User: The target is the Streptomyces mRNA-degrading endonuclease RelE.

Target sequence: MTWRVLWEPAALNAATGHLKDDPQGVDALLRATDQLAEDERPEGSRAWGVDHRRLHHGPWRILYRIDAEARTLHIEHIGRTVM

Starting minibinder: MTEKQVKRIEEVAEEYFKKKLSLYAAIKAVEKENGVPAEEVFRVFVKVAIKYAAEVKRREANQ

Computed backbone of the complex, before any changes:
Amino acid sequence: MTWRVLWEPAALNAATGHLKDDPQGVDALLRATDQLAEDERPEGSRAWGVDHRRLHHGPWRILYRIDAEARTLHIEHIGRTVM
Amino acid sequence: MTEKQVKRIEEVAEEYFKKKLSLYAAIKAVEKENGVPAEEVFRVFVKVAIKYAAEVKRREANQ
């Protein structure tokens, strides 16, 4: 069962901020969010309120909203921790 | 996206990494000018960024 993954503008803008310093990490971020299309509740994710989940993947923290009616996961926020 | 659109986006991305222009603004300008969604543009920019970083590392190893 496949979901559409849609990046919100604010999340996309935040991701661009990491591209110069960590292009490989940004590529891994894109792969992690693409994998949500096949599993909206992957290992490393937690419920975040009613409609949202938060995924930790390596240094990345990803906040997304599950929109069941549109069959879409909306990537609303990303952050990177220093490791 | 067509191959022509991809090639054009790659050209803009390469110019960005050579000239250190604002990245998000470049992505939005490409979206507006070419009708390609910003996320698709960004994905091409990521591929270019990886290529550019690999080229820089290779040149440093050859010093």

Expert: All structures and shifts in binding discussed here are computed, not measured.

User: The first candidate combines Leu23Lys and Arg43Met. Binder Leu23, in helix 2, rests against target Thr16 and Leu19, while Arg43, in helix 3, meets target Leu30 and forms a salt bridge with Asp34. Would this binder hold on more firmly?

Expert: No, it is predicted to hold far less firmly, so the start remains the baseline. No reliable pose emerges. Losing hydrophobic contact, the salt bridge or both could be responsible.

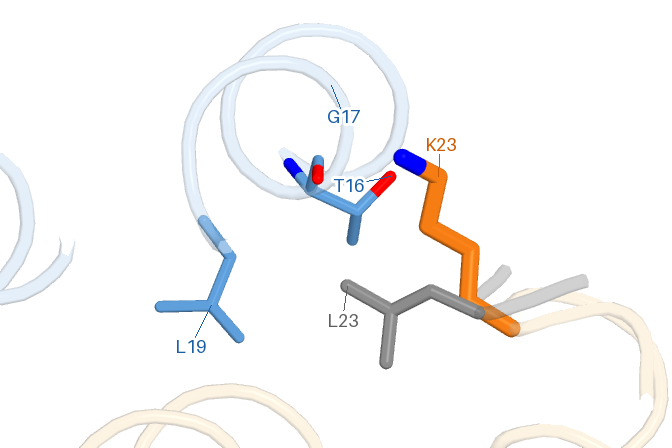
Leu23Lys overlaid on the earlier pose, with the old side chain gray, the new one orange, and target Thr16 and Leu19 blue. Only one of the repeated predictions is pictured each time, with dashes for its possible hydrogen bonds; the text counts only contacts that most of the models share.

User: The binder's Lys20, in a loop, grazes the target's own Lys20. How does Lys20Arg fare against the baseline?

Expert: About equally in the predictions, and it is not kept. Arginine finds no lasting contact, suggesting that this peripheral side chain contributes little.

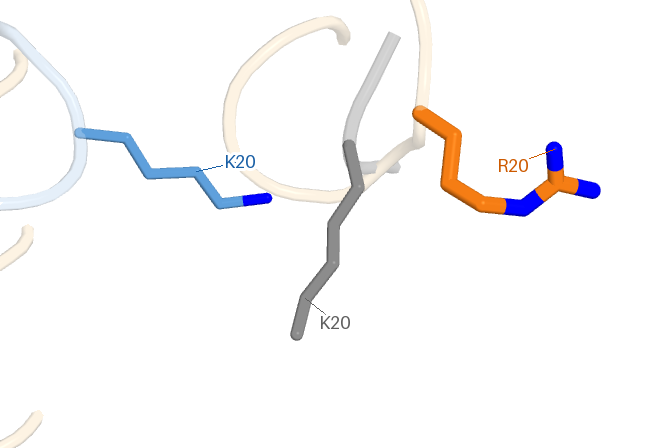
Binder Lys20Arg beside target Lys20.

User: Should I prioritize Leu23His with Val46Lys? Leu23 touches target Thr16 and Leu19, and Val46, in helix 3, touches target Leu19, Asp27 and Leu30.

Expert: No, set it aside, as predicted binding falls. The binder's placement becomes uncertain. Both changes bring polar groups toward target leucines, a plausible cost, though their effects cannot be separated.

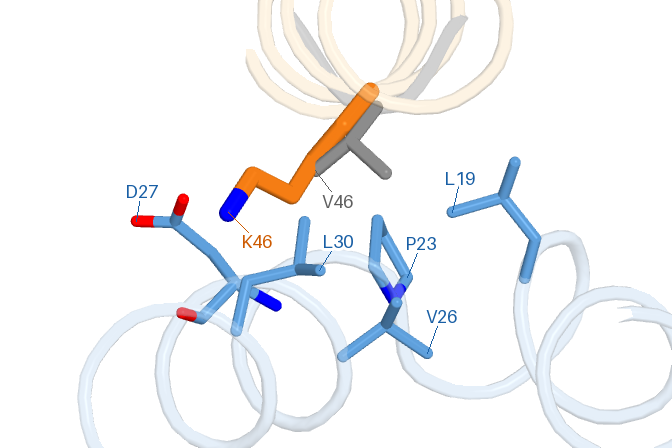
Val46Lys overlaid on the earlier pose, near target Leu19, Asp27 and Leu30.

User: Phe42, in helix 3, nestles among target Leu12, Ala15, Thr16, Leu19, Val26 and Leu30. Is Phe42Thr beneficial?

Expert: No, it is modelled as detrimental, with no dependable pose. Threonine is probably too small and polar to fill this largely hydrophobic patch as the ring does.

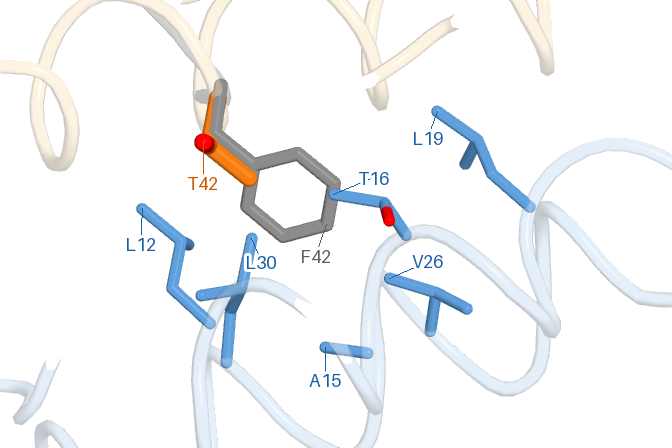
Phe42Thr overlaid on the earlier pose, among target Leu12, Leu19, Val26 and Leu30.

User: Ala49, also in helix 3, lies against target Leu19. Would Ala49Leu give a firmer hold?

Expert: No, a weaker hold is expected, and the binder cannot be placed with confidence. Although leucine is hydrophobic, there may be no room for it here.

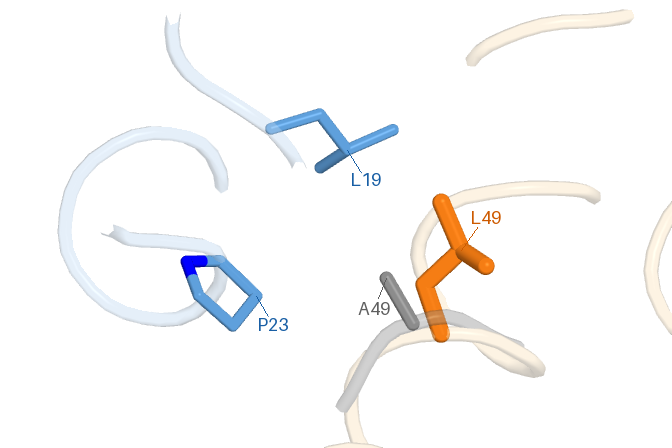
Ala49Leu overlaid on the earlier pose, near target Leu19 and Pro23.

User: How does Ala49Gly fare, removing that same methyl group beside target Leu19?

Expert: It fares better in the predictions and becomes the baseline. Gly49 only brushes target Pro23, but target Lys20 gains backbone hydrogen bonds with binder Tyr16 and Lys19, plus contact with binder Phe17. Less bulk may let the binder settle closer, which also fits the leucine result.

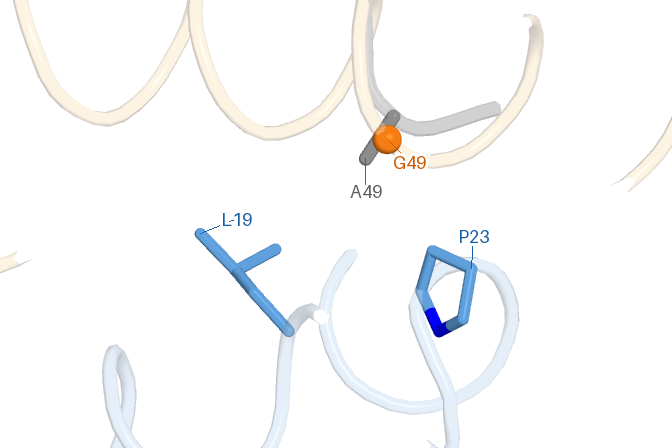
Ala49Gly near target Leu19 and Pro23.

User: Binder Lys19, in helix 1, now has a backbone hydrogen bond with target Lys20. Does Lys19Ile deserve priority?

Expert: Not particularly. Computed binding is about unchanged, so lysine stays. Isoleucine keeps that bond, which presumably does not depend on its side chain, while the one from binder Tyr16 disappears.

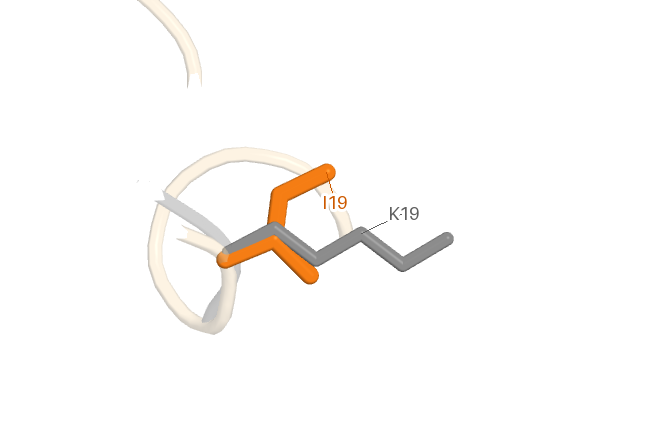
Lys19Ile, with no target residue near enough to draw.

User: Can Glu14Leu with Asn34Leu be regarded as beneficial? The original residues, in helices 1 and 2, make no steady contact with the target.

Expert: Yes, the predicted benefit is large, and both join Ala49Gly in the baseline. Neither leucine makes steady contact either, and binder Lys19 loses its hydrogen bond, so the contacts do not explain the gain. Leucine favors helices and might stabilize the fold, but neither change can be credited alone.

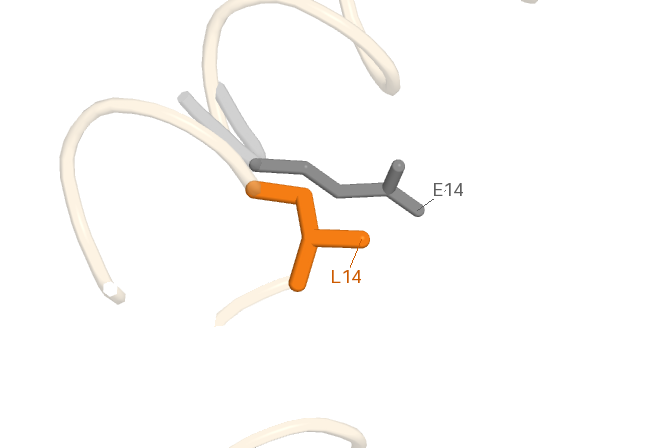
Glu14Leu, with no target residue near enough to draw.

User: In helix 3, Glu39 leans on target Trp7, and Phe45 skims target Leu19. Would Glu39Arg with Phe45Leu grip more firmly?

Expert: No, far less firmly according to the model, which finds no convincing pose. The charge reversal beside Trp7, the lost aromatic ring or both may be responsible.

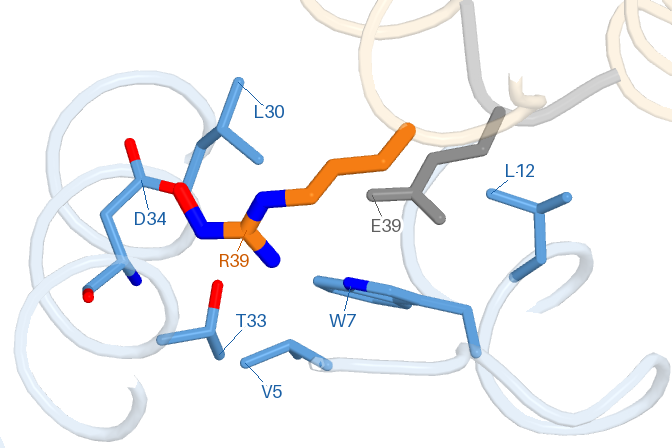
Glu39Arg near target Val5, Trp7, Leu12 and Asp34.

User: Phe17, in helix 1, contacts target Leu19 and Lys20. How does Phe17Asp compare with the baseline?

Expert: It is predicted to fare worse. Aspartate forms a salt bridge with target Lys20 but gives up Leu19, which binder Phe45 now touches more fully. The charge pair apparently cannot replace the ring's hydrophobic cover.

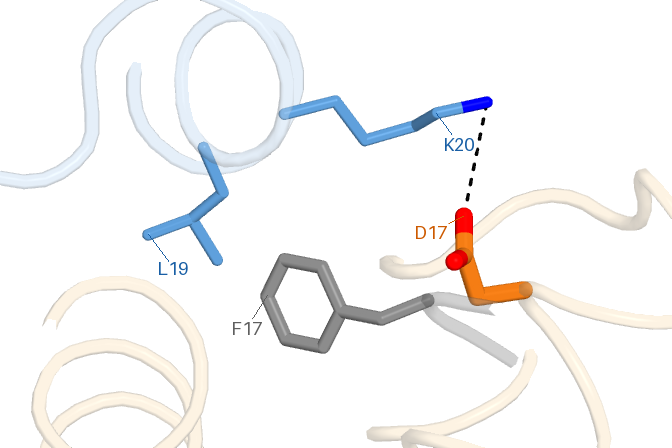
Phe17Asp beside target Leu19 and Lys20.

User: Should I prioritize Phe45Lys, at the position that only skims target Leu19?

Expert: No, expected binding falls sharply, and no trustworthy pose remains. So light a contact hardly explains that. The ring may support the binder's own fold, or a charge may be poorly tolerated beside Leu19.

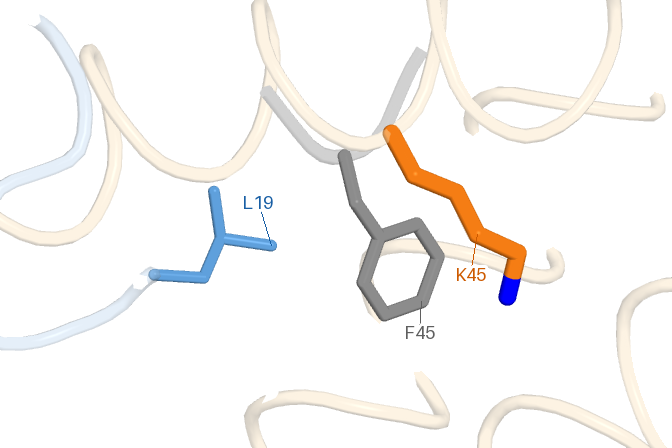
Phe45Lys near target Leu19.

User: In this baseline, binder Leu23 sits against target Leu19 and Lys20. Does Leu23Phe help engagement?

Expert: No, it is computed to be detrimental. Phenylalanine keeps both partners, and binder Phe45 makes fuller contact with Leu19, so the contacts offer no clear explanation. Leucine's shape may simply fit better than a broad ring.

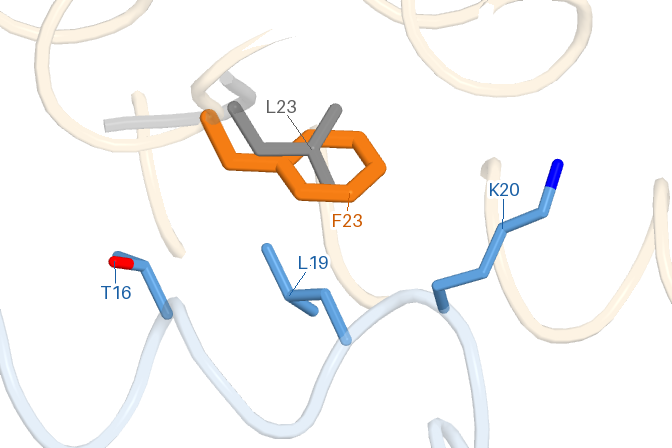
Leu23Phe near target Thr16, Leu19 and Lys20.

User: Tyr16, in helix 1, lightly touches target Lys20, and Ile50, in helix 3, covers target Pro23, Gln24 and Asp27. Would Tyr16Gln with Ile50Val hold more firmly?

Expert: No, the predicted hold is weaker. Gln16 makes a backbone hydrogen bond with target Lys20, and Val50 keeps isoleucine's partners. Either smaller side chain might fit less snugly, but the cause is unresolved.

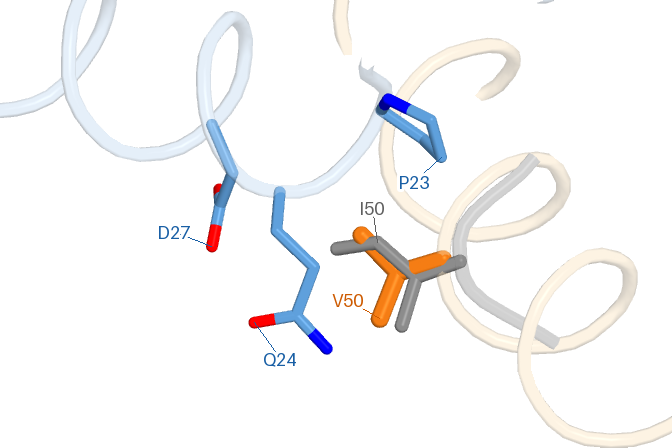
Ile50Val beside target Pro23, Gln24 and Asp27.

User: Tyr24, in helix 2, lies along target Leu12, Asn13 and Thr16. How does Tyr24Phe fare?

Expert: About equally in the model, so tyrosine stays. The same contacts persist, suggesting that the ring does the work and the hydroxyl is dispensable.

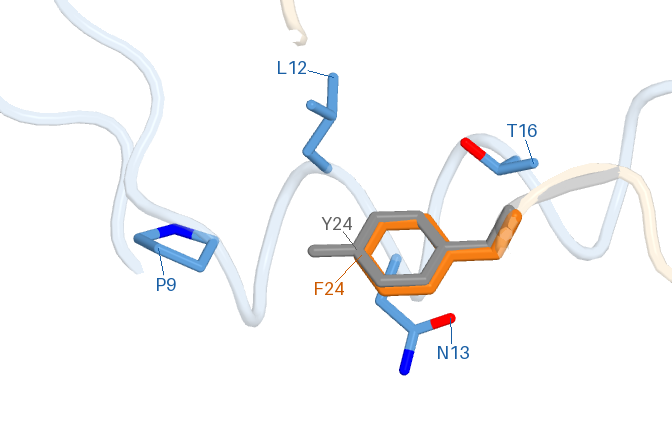
Tyr24Phe near target Pro9, Leu12, Asn13 and Thr16.

User: Is Leu23Glu worth prioritizing, replacing the leucine against target Leu19 and Lys20?

Expert: No, predicted binding drops steeply. Glutamate loses Leu19 and merely grazes target Thr16 and Lys20, forming no salt bridge. This position seems to need a well-fitting nonpolar side chain, despite the positive charge nearby.

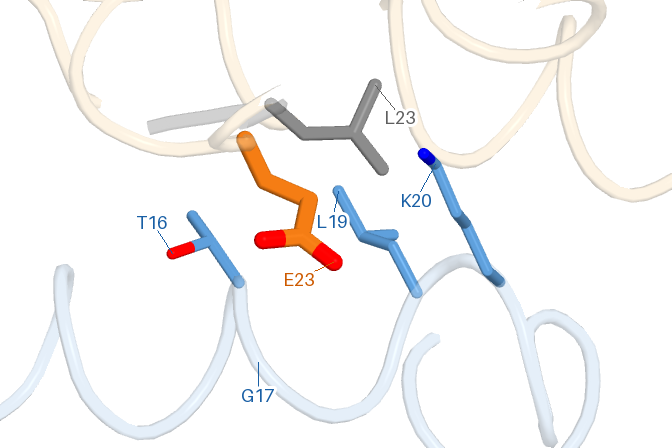
Leu23Glu near target Thr16, Leu19 and Lys20.

User: Binder Ala26, in helix 2, has no lasting target contact. Is Ala26Gly beneficial?

Expert: Yes, it is predicted to be beneficial and enters the baseline. Glycine has no lasting contact either, leaving the gain unexplained. It usually destabilizes helices, but here it might allow a small adjustment in how they sit together.

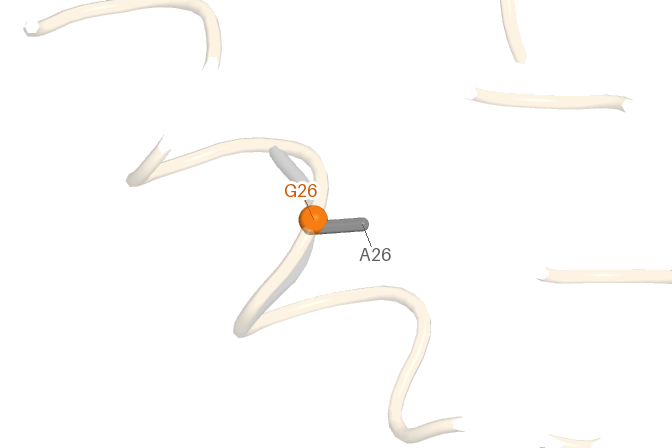
Ala26Gly, with no target residue near enough to draw.

User: Which candidate ranks best overall?

Expert: The one carrying Glu14Leu, Ala26Gly, Asn34Leu and Ala49Gly. It is predicted to bind far better than the start, with a confidently modelled interface.

Its sequence: MTEKQVKRIEEVALEYFKKKLSLYAGIKAVEKELGVPAEEVFRVFVKVGIKYAAEVKRREANQ

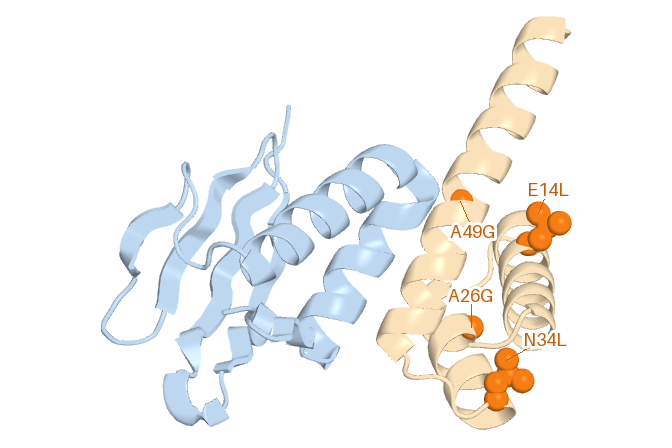
The whole final complex, with the target pale blue, the binder pale orange and side chains that differ from the start as orange spheres.

User: What does this target want from a binder?

Expert: The predictions favor closely fitting hydrophobic cover over the target's helical face around Leu12, Leu19 and Leu30. On the binder, that means large rings at Phe17 and Phe42, leucine at 23, and either tyrosine or phenylalanine at 24. Phe45 is worth keeping despite its slight contact.

Binder Val46 and Ile50 extend the nonpolar surface, Glu39 meets target Trp7, and Arg43 pairs with target Asp34. These four change only in paired candidates, so their individual importance is less certain.

The predictions also favor glycine at 26 and 49 and the leucine pair at 14 and 34, so positions outside the main contacts deserve attention. They disfavor leucine's bulk at 49, phenylalanine at 23, a small polar residue at 42, and charged replacements for the hydrophobic residues around target Leu19.